The target is the archaeal protein HRbin02_00504.

Target sequence: MISEEVGVGLVRLARSAIMKDLGLEKELHLESSLRSPAIRRGVFVTLYQHEKKELRGCMGLPLPRSNIVDDTITAARLAAFYDPRFPPLTPSEADRVVVELTLLTEPEEIISEPRSSLPEQIRIGLDGLIIEADEGAGILLPQVPVEYGWDAEEFLMHLCLKAGLRPTDWLRRDVKIYRFNADIFAEESPRGIVKRIMLKTPRT

Starting nanobody, numbered sequentially along the chain: EVKLVESGGGLVQPGGSLRLSCAASGSIFSLGLIGWYRQTPGKQRDLVADILVGGDINYGDSVKGRFTISRDNTKNTVYLQMNSLKPEDTAVYYCYGPVGPFQFYWGQGTQVTVSS

Co-folded model of the target and the binder:
């Protein structure tokens, strides 16, 4: 699990990279706690319009690319300027967006007997999934089934499709399924307090 | 529909060269990052190289100085030039890129075999 200090520092780093590229800050601000991190995680940066609570950009690195400091900077730049669904972020938008960071944990294989019970090991709002088969591999992040309203079986079906498999191929004993979690940190308001986020919290 | 298609794999002798290609649909090619992983049977995937649309490039440690990644925007294609190939480079090479919020796409892979 990523510590509060590291997660908060990485969100502030992502913000700093964006602000520097917008010309609103001269230099990156790298907190001392981040100078030699031994963290190898995939990282995503998500930007939301604060008042409208709408997506403004979301891009990232599914697997560790370099080190977490460089990868966070890269993910922030991708989300702000290279998400093809949106125009590049402008300086006037800087105080109207919040920065969210998603750090992927190491995957662990899930195994069930019978295989049809695998959905019981999948926690919607907590788990992301990876599938590996001879035919292909695929990954879906924890936010995806929450956003689309999928249950665990639907999540597995769509994971199969991402790997080029039939929707039921997760039942095959020669297919490996892994779960991972995410550590999520976000600004509560533009340039404001950074907190850890729980996808299932509050319970409703 | 998002589509990545790898090509250019094959059998080559140690010290030889190959060039891999990853053809992307127009919508994927506007993504900010496209790259390559490789996998040998029974082992985890290794980063080989990736490239941002802005030109920033990253290489895995085992391939630095030997492999070169590049983009050709007129052909919607990313290339991996592999020089000074070694037997440990033998793997299936996969092209990858992000394709939406919190989603990724992988190609089918292309086999590279380096043996005498």
């Amino acid at each position: 699990m990523i510590s509060e200090e590291v997660g908060v520092g990485l969100v502030r780093l992502a913000r700093s990279a964006i602000m520097k590229d917008l010309g609103l800050e001269k230099e990156l601000h790298l907190e001392s706690s981040l100078r030699s991190p031994a963290i190898r995680r995939g990282v995503f940066v998500t930007l939301y319009q604060h008042e409208k609570k709408e997506l403004r950009g979301c891009m990232g690195l599914p697997l560790p690319r370099s080190n977490i400091v460089d990868d966070t900077i890269t993910a922030a730049r991708l989300a702000a300027f290279y998400d093809p669904r949106f125009p590049p972020l402008t300086p006037s938008e800087a105080d109207r967006v919040v920065v969210e960071l998603t750090l992927l944990t190491e995957p662990e294989e899930i195994i069930s007997e019978p295989r049809s019970s695998l959905p019981e090991q999948i926690r919607i709002g907590l788990d992301g999934l990876i599938i590996e088969a001879d035919e292909g591999a695929g990954i879906l992040l924890p936010q995806v089934p929450v956003e689309y309203g999928w249950d665990a079986e639907e999540f597995l079906m769509h994971l199969c499709l991402k790997a080029g498999l039939r929707p039921t191929d997760w039942l095959r004993r020669d297919v490996k399924i892994y779960r991972f979690n995410a550590d999520i940190f976000a600004e509560e308001s533009p340039r404001g307090i950074v907190k850890r986020i729980m996808l299932k919290t509050p319970r409703t | 529909e998002v589509k990545l298609v790898e090509s250019g794999g094959g059998l080559v002798q140690p010290g030889g060269s190959l060039r891999l290609s990853c053809a992307a649909s127009g919508s994927i090619f506007s993504l900010g990052l496209i790259g390559w992983y490789r996998q040998t049977p029974g082992k985890q995937r290794d980063l080989v190289a990736d490239i941002l649309v802005g030109g920033d490039i990253n290489y895995g440690d085992s391939v630095k100085g030997r492999f070169t990644i590049s983009r050709d925007n007129t052909k919607n294609t990313v290339y991996l030039q592999m020089n000074s190939l070694k037997p440990e480079d033998t793997a299936v090479y996969y092209c990858y890129g992000p394709v939406g919020p919190f989603q990724f796409y992988w190609g089918q892979g292309t086999q590279v075999t380096v043996s005498s």

Nothing here was measured: every structure and every effect on binding is a model's prediction.

## Design 1: L33K

L33K was evaluated for its effect on binding, and the prediction was unfavorable. In the binder's CDR1, L33 had rested against L78 on a target helix. With lysine, the complex could not be modelled reliably, perhaps because a charge suits that greasy spot poorly. The starting nanobody remained the incumbent.

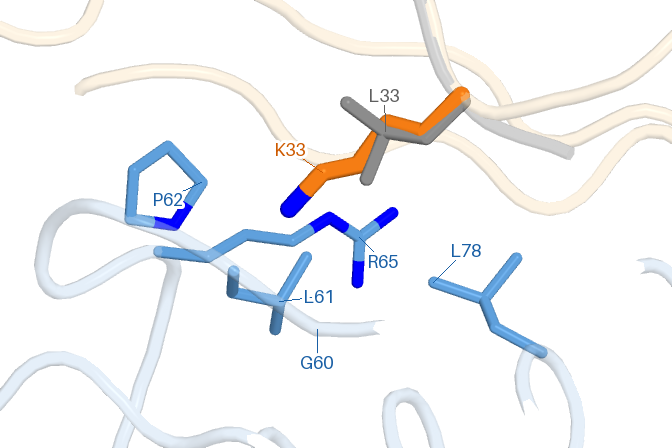
L33K laid onto the earlier pose, with the old side chain gray, the new one orange, and target residues including L61 and L78 blue. The close-ups each come from a single predicted structure, whose polar contacts are dashed; some don't hold up in repeat predictions, and the text doesn't count them.

## Design 2: P98Q

With P98Q, the binder was expected to bind far more tightly. The CDR3 proline had leaned on the target's M59, whereas glutamine hydrogen-bonded to the backbone of neighboring G60. The binder's F104 also gained a backbone hydrogen bond to target A137 and packing against A137 and G138, so removing the rigid proline may have let the loop settle. This became the incumbent.

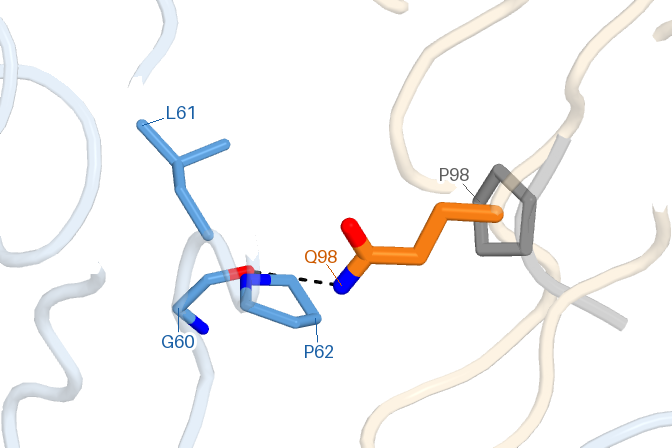
P98Q near target G60, L61 and P62, with the old binder laid onto the new pose.

## Design 3: L33I and Q103R

If L33I and Q103R were made together, the model said, binding would improve. Position 33 only grazed the target before and after. In CDR3, Q103 had made glancing contacts, but arginine hydrogen-bonded to the backbone of target L161 and K162 and packed against A163. The binder's F102 lost contact with target C58.

Arginine suits the exposed carbonyls at a helix end, making it the likelier contributor, though it was not tested alone. Both mutations were carried forward.

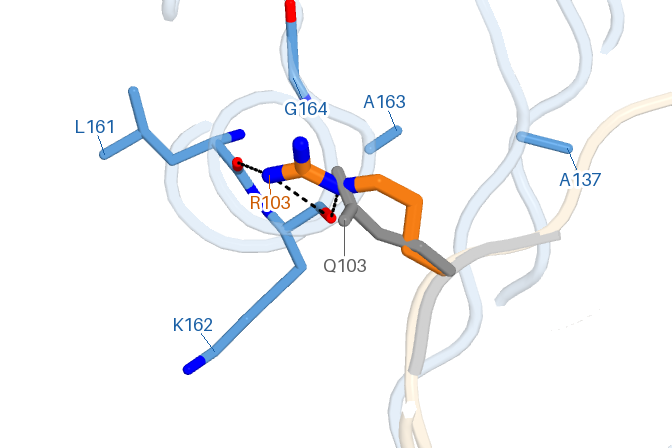
Q103R beside target L161, K162 and A163.

## Design 4: F104S

F104S was a predicted loss for binding. The CDR3 phenylalanine had covered A137, G138 and I139 on a target strand. Serine preserved the backbone hydrogen bond to A137 but none of that packing, and the binder's Q98 lost contact with target P62. The ring's nonpolar surface apparently mattered, and the incumbent stayed.

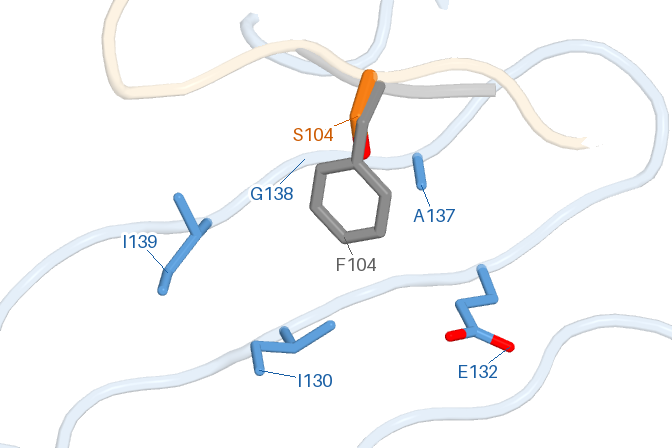
F104S beside target A137, G138 and I139.

## Design 5: D50A and P101V

Let's talk about D50A with P101V. The pair was predicted to hurt binding badly and was dropped. In CDR2, D50 had formed a salt bridge with target R65, which alanine cannot do. In CDR3, P101 had sat against target C58 and M59. No trustworthy pose emerged, so neither the missing charge nor a loosened loop could be singled out.

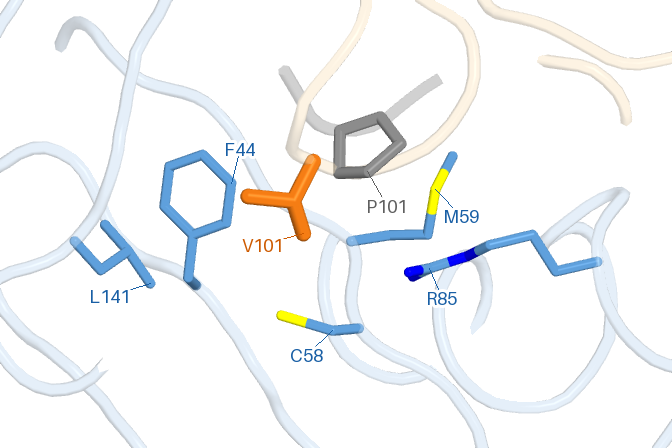
P101V near target C58, M59 and R85.

## Design 6: P101Y and F104I

For P101Y with F104I, the computed call was strongly unfavorable. Tyrosine traded proline's contact with target M59 for F44 and L141, while keeping C58. Isoleucine held the backbone bond and touched target P62, A137 and I139, but not G138. The binder's L31 gained target P84, and Q98 lost P62.

Such plentiful contacts did not explain the setback, though the loop may depend on the shapes of proline and phenylalanine. Neither mutation was kept.

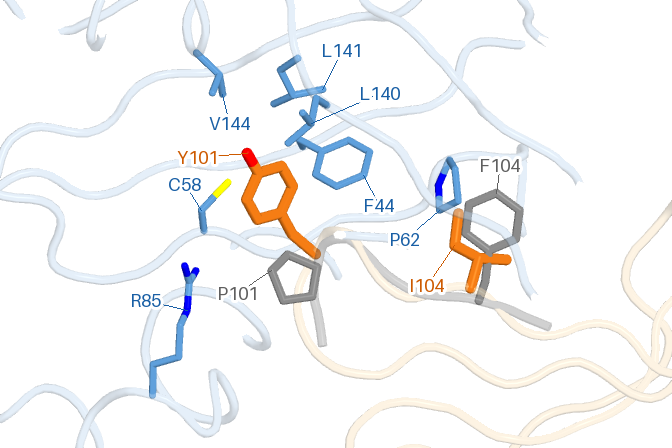
F104I and P101Y among target residues including F44, C58, P62 and L141.

## Design 7: F104L and Y105I

With F104L and Y105I, the binder was expected to bind far less tightly. Leucine retained only the backbone bond to target A137, and isoleucine lost the tyrosine's contact with target G136. Although the binder's F102 picked up target F44 and L141, both it and R103 let go of K162, and binder L47 left target R65. Flat rings may fit these glycine-rich strand surfaces better than branched side chains. The incumbent held.

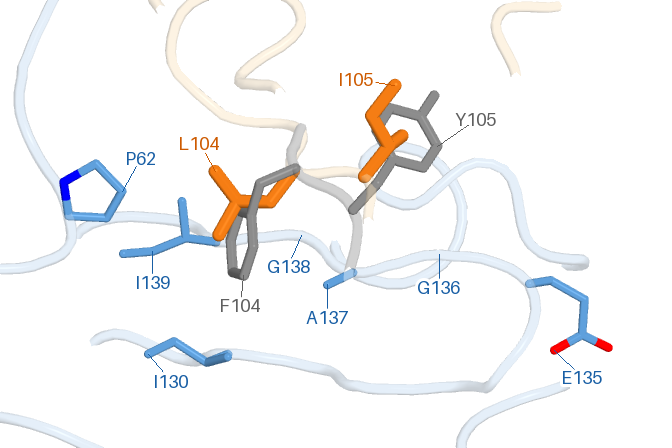
F104L and Y105I near target G136, A137, G138 and I139.

## Design 8: I33W

If I33W was made, the binder was predicted to bind about equally well. Isoleucine had only brushed target L61, while tryptophan reached M59 and L78. The position evidently had room for a large nonpolar group, but the added contact brought no clear benefit, and I33 stayed.

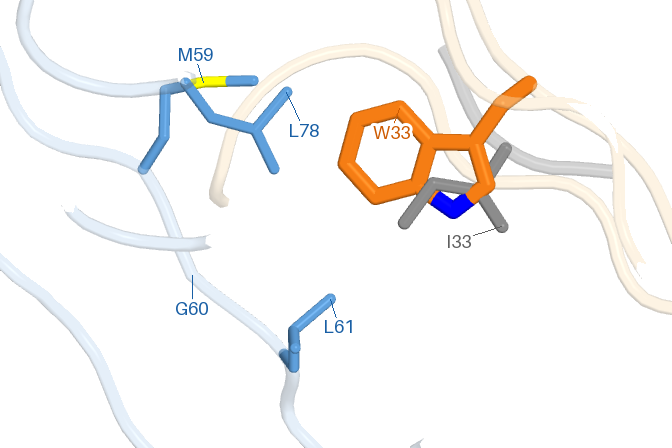
I33W near target M59, L61 and L78.

## Design 9: L52W and P101W

L52W with P101W was a large predicted loss. The CDR2 leucine had lain against target R65 and T74, and the proline against C58 and M59. With two tryptophans, the model found no convincing arrangement. Crowding at either site was plausible, and both mutations were discarded.

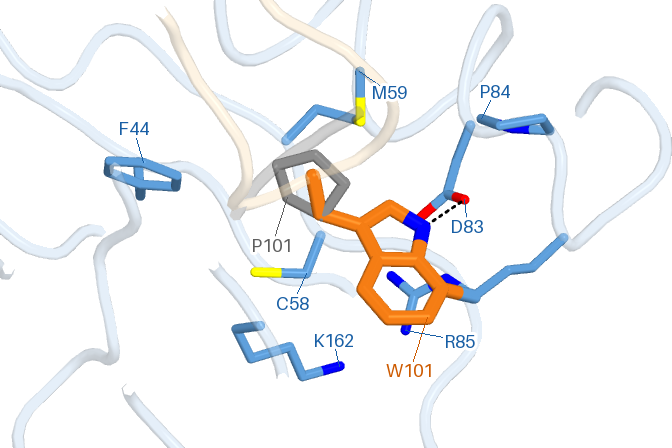
P101W among target residues including C58, M59 and R85.

## Design 10: G32V and F102Y

Next came G32V with F102Y, which was predicted to help binding. In CDR1, glycine had made no lasting contact, whereas valine packed against target M59. In CDR3, tyrosine kept phenylalanine's backbone hydrogen bond to target I139 and its contact with K162, and added packing on I139. Either modest addition could have improved the fit, and the pair became the incumbent.

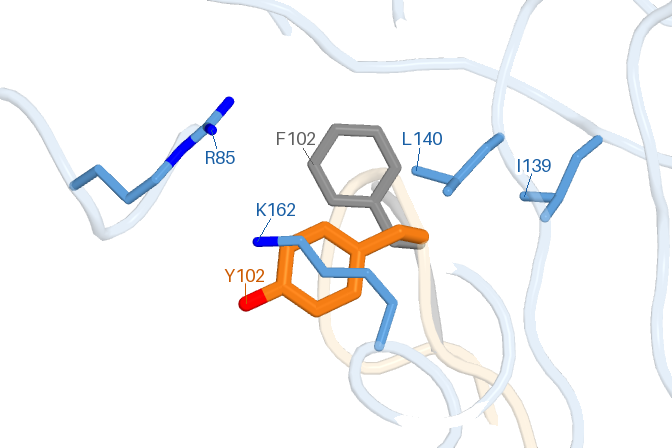
F102Y beside target I139, L140 and K162.

## Design 11: V53I

V53I was evaluated, and the predicted effect was neutral. Both side chains at this CDR2 position rested against the target's Y82. The extra carbon found no new partner, so valine was retained.

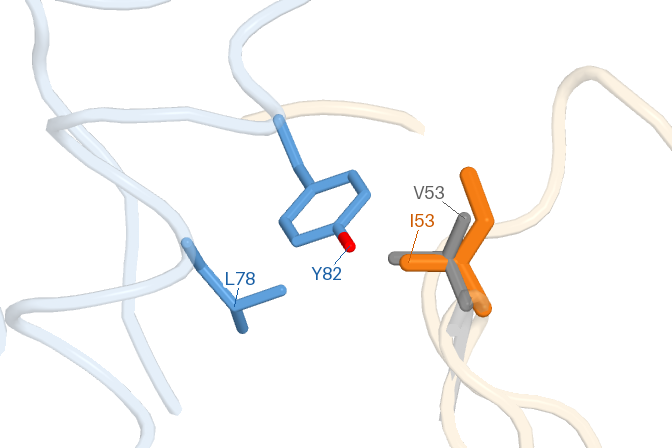
V53I beside target L78 and Y82.

## Design 12: V53I and F104S

With V53I and F104S, the binder was expected to bind less tightly. Position 53 still touched target Y82, while serine again gave up the packing on A137, G138 and I139. The binder's Y102 gained target L140, which did not compensate. Since V53I alone had been neutral, F104S was the probable cause. The incumbent was unchanged.

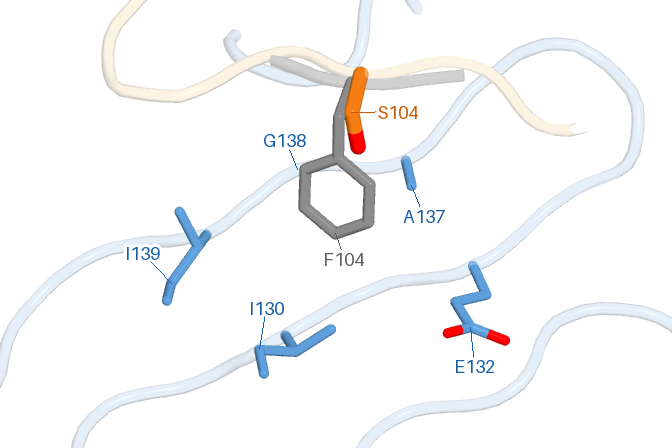
F104S near target E132, A137, G138 and I139.

## Design 13: I33T and L52E

If I33T and L52E were combined, the binder was predicted to bind much worse. Threonine lost isoleucine's faint contact with target L61. Glutamate kept leucine's packing on target R65 and added a salt bridge to it, plus a hydrogen bond to T74. Binder D46 also paired with target R40.

These contacts did not account for the result. Stripping water from the new polar groups may have cost more than their bonds repaid. The pair was set aside.

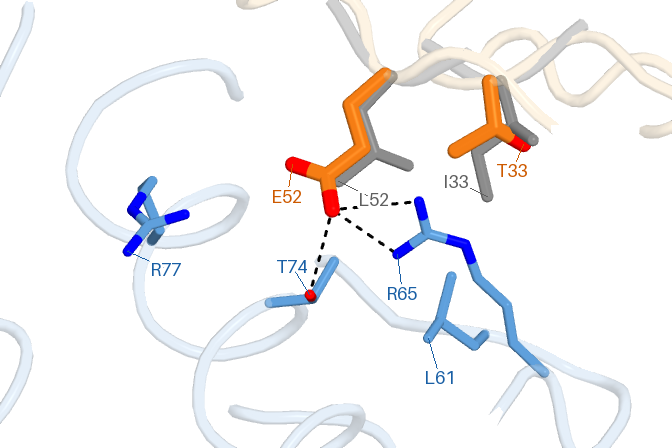
L52E and I33T near target L61, R65 and T74.

## Design 14: N58G and G100N

N58G with G100N was a predicted gain for binding. In CDR2, N58 had packed against target R65 and hydrogen-bonded to its backbone, while glycine merely skimmed it. In CDR3, position 100 hardly touched target M59 either way. The framework's D46 gained a salt bridge with target R40.

That bridge had also appeared in design 13, so the contacts offered no clear explanation. Both mutations joined the incumbent.

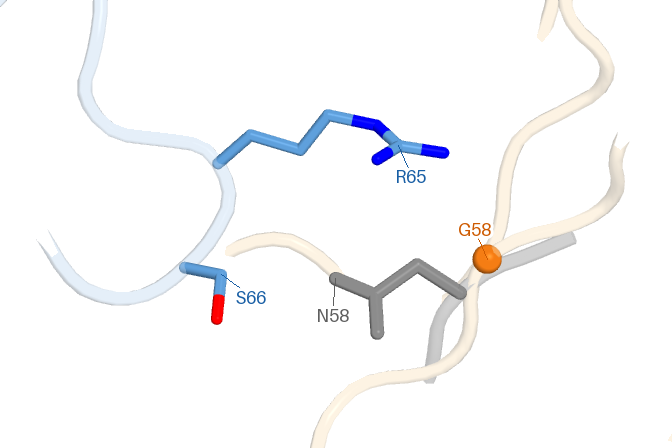
N58G beside target R65 and S66.

## Design 15: L52K and F104P

Let's talk about L52K with F104P. Together they were predicted to weaken binding severely. Lysine touched target T74 but put a positive charge beside R65, where leucine had packed. Proline, which has no backbone NH to donate, lost the bond to target A137 and all of phenylalanine's packing.

The pose shifted. Binder Y37 gained a hydrogen bond to target R65 and Y102 packed on I139, but the D46 salt bridge vanished, as did packing by V32 and D50. The incumbent stood.

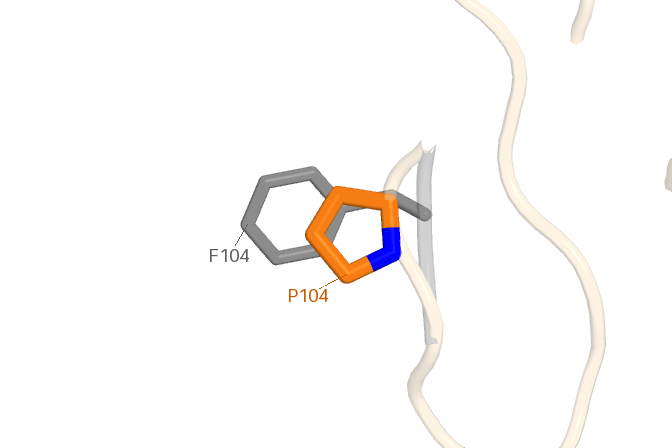
F104P, with the old binder laid onto the new pose and no target residue close enough to draw.

## Design 16: G54I and Y96V

The computed verdict on G54I with Y96V was strongly unfavorable. In CDR2, isoleucine turned glycine's marginal contact with target Y82 into proper packing. In CDR3, valine lost tyrosine's light touch on target P62. Binder P101 gained target F44, while Y105 lost G136.

These small changes hardly explained so large a drop. The glycine may allow a tight turn, or the tyrosine may support CDR3. Neither was replaced.

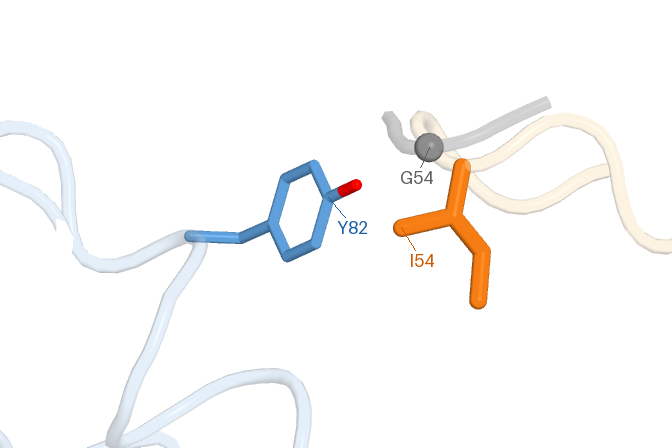
G54I beside target Y82.

## Design 17: L52R and F104I

With L52R and F104I, the binder was expected to bind much less tightly. Arginine reached target T74 but, like lysine, placed a like charge near R65. Isoleucine kept most of phenylalanine's contacts, again missing target G138. Binder I33 gained target L78, and Y105 lost G136. Repulsion and a poorer fit could both have contributed, and the incumbent stayed.

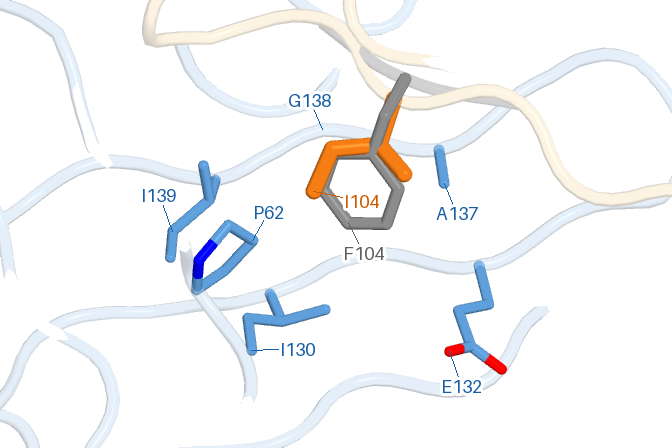
F104I near target P62, A137, G138 and I139.

## What the target wants

The best was design 14, carrying G32V, L33I, N58G, P98Q, G100N, F102Y and Q103R. It had a confidently modelled interface and was predicted to bind far better than the starting nanobody.

Final sequence: EVKLVESGGGLVQPGGSLRLSCAASGSIFSLVIIGWYRQTPGKQRDLVADILVGGDIGYGDSVKGRFTISRDNTKNTVYLQMNSLKPEDTAVYYCYGQVNPYRFYWGQGTQVTVSS

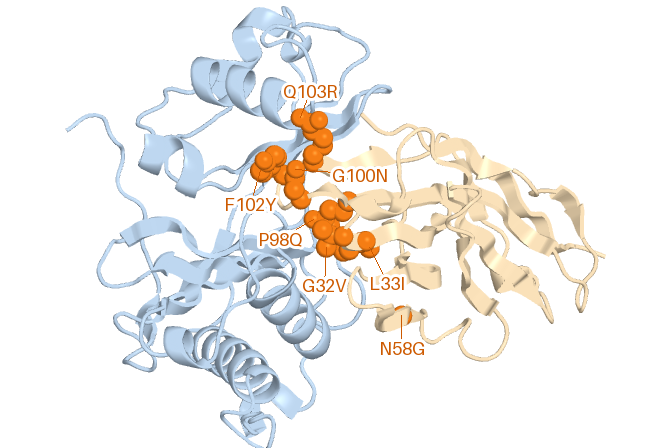
The final complex, with the target pale blue, the binder pale orange and side chains that differ from the start as orange spheres.

The predictions favored a CDR3 that engages the target's backbone. Q98, the clearest single gain, bonded to target G60, and R103 to the helix end at L161 and K162. Aromatic Y102 and F104 paired their backbones with target I139 and A137, while Y105 covered G136. Phenylalanine was preferred at 104: serine was worse alone, and every design with isoleucine, leucine or proline there also fell behind.

Around target R65, the predictions favored acidic D50 and nonpolar L47 and L52 on the binder. Modest hydrophobic side chains at binder positions 32 and 53 served target M59, L78 and Y82. In the framework, Y37 and W106 covered target L63, and D46 paired with R40.

The predictions argued against lysine at binder position 33, charge or bulk at 52, and replacing D50, G54, Y96, P101 or Y105. Apart from L33K, those warnings came from paired mutations, so the individual blame remained uncertain.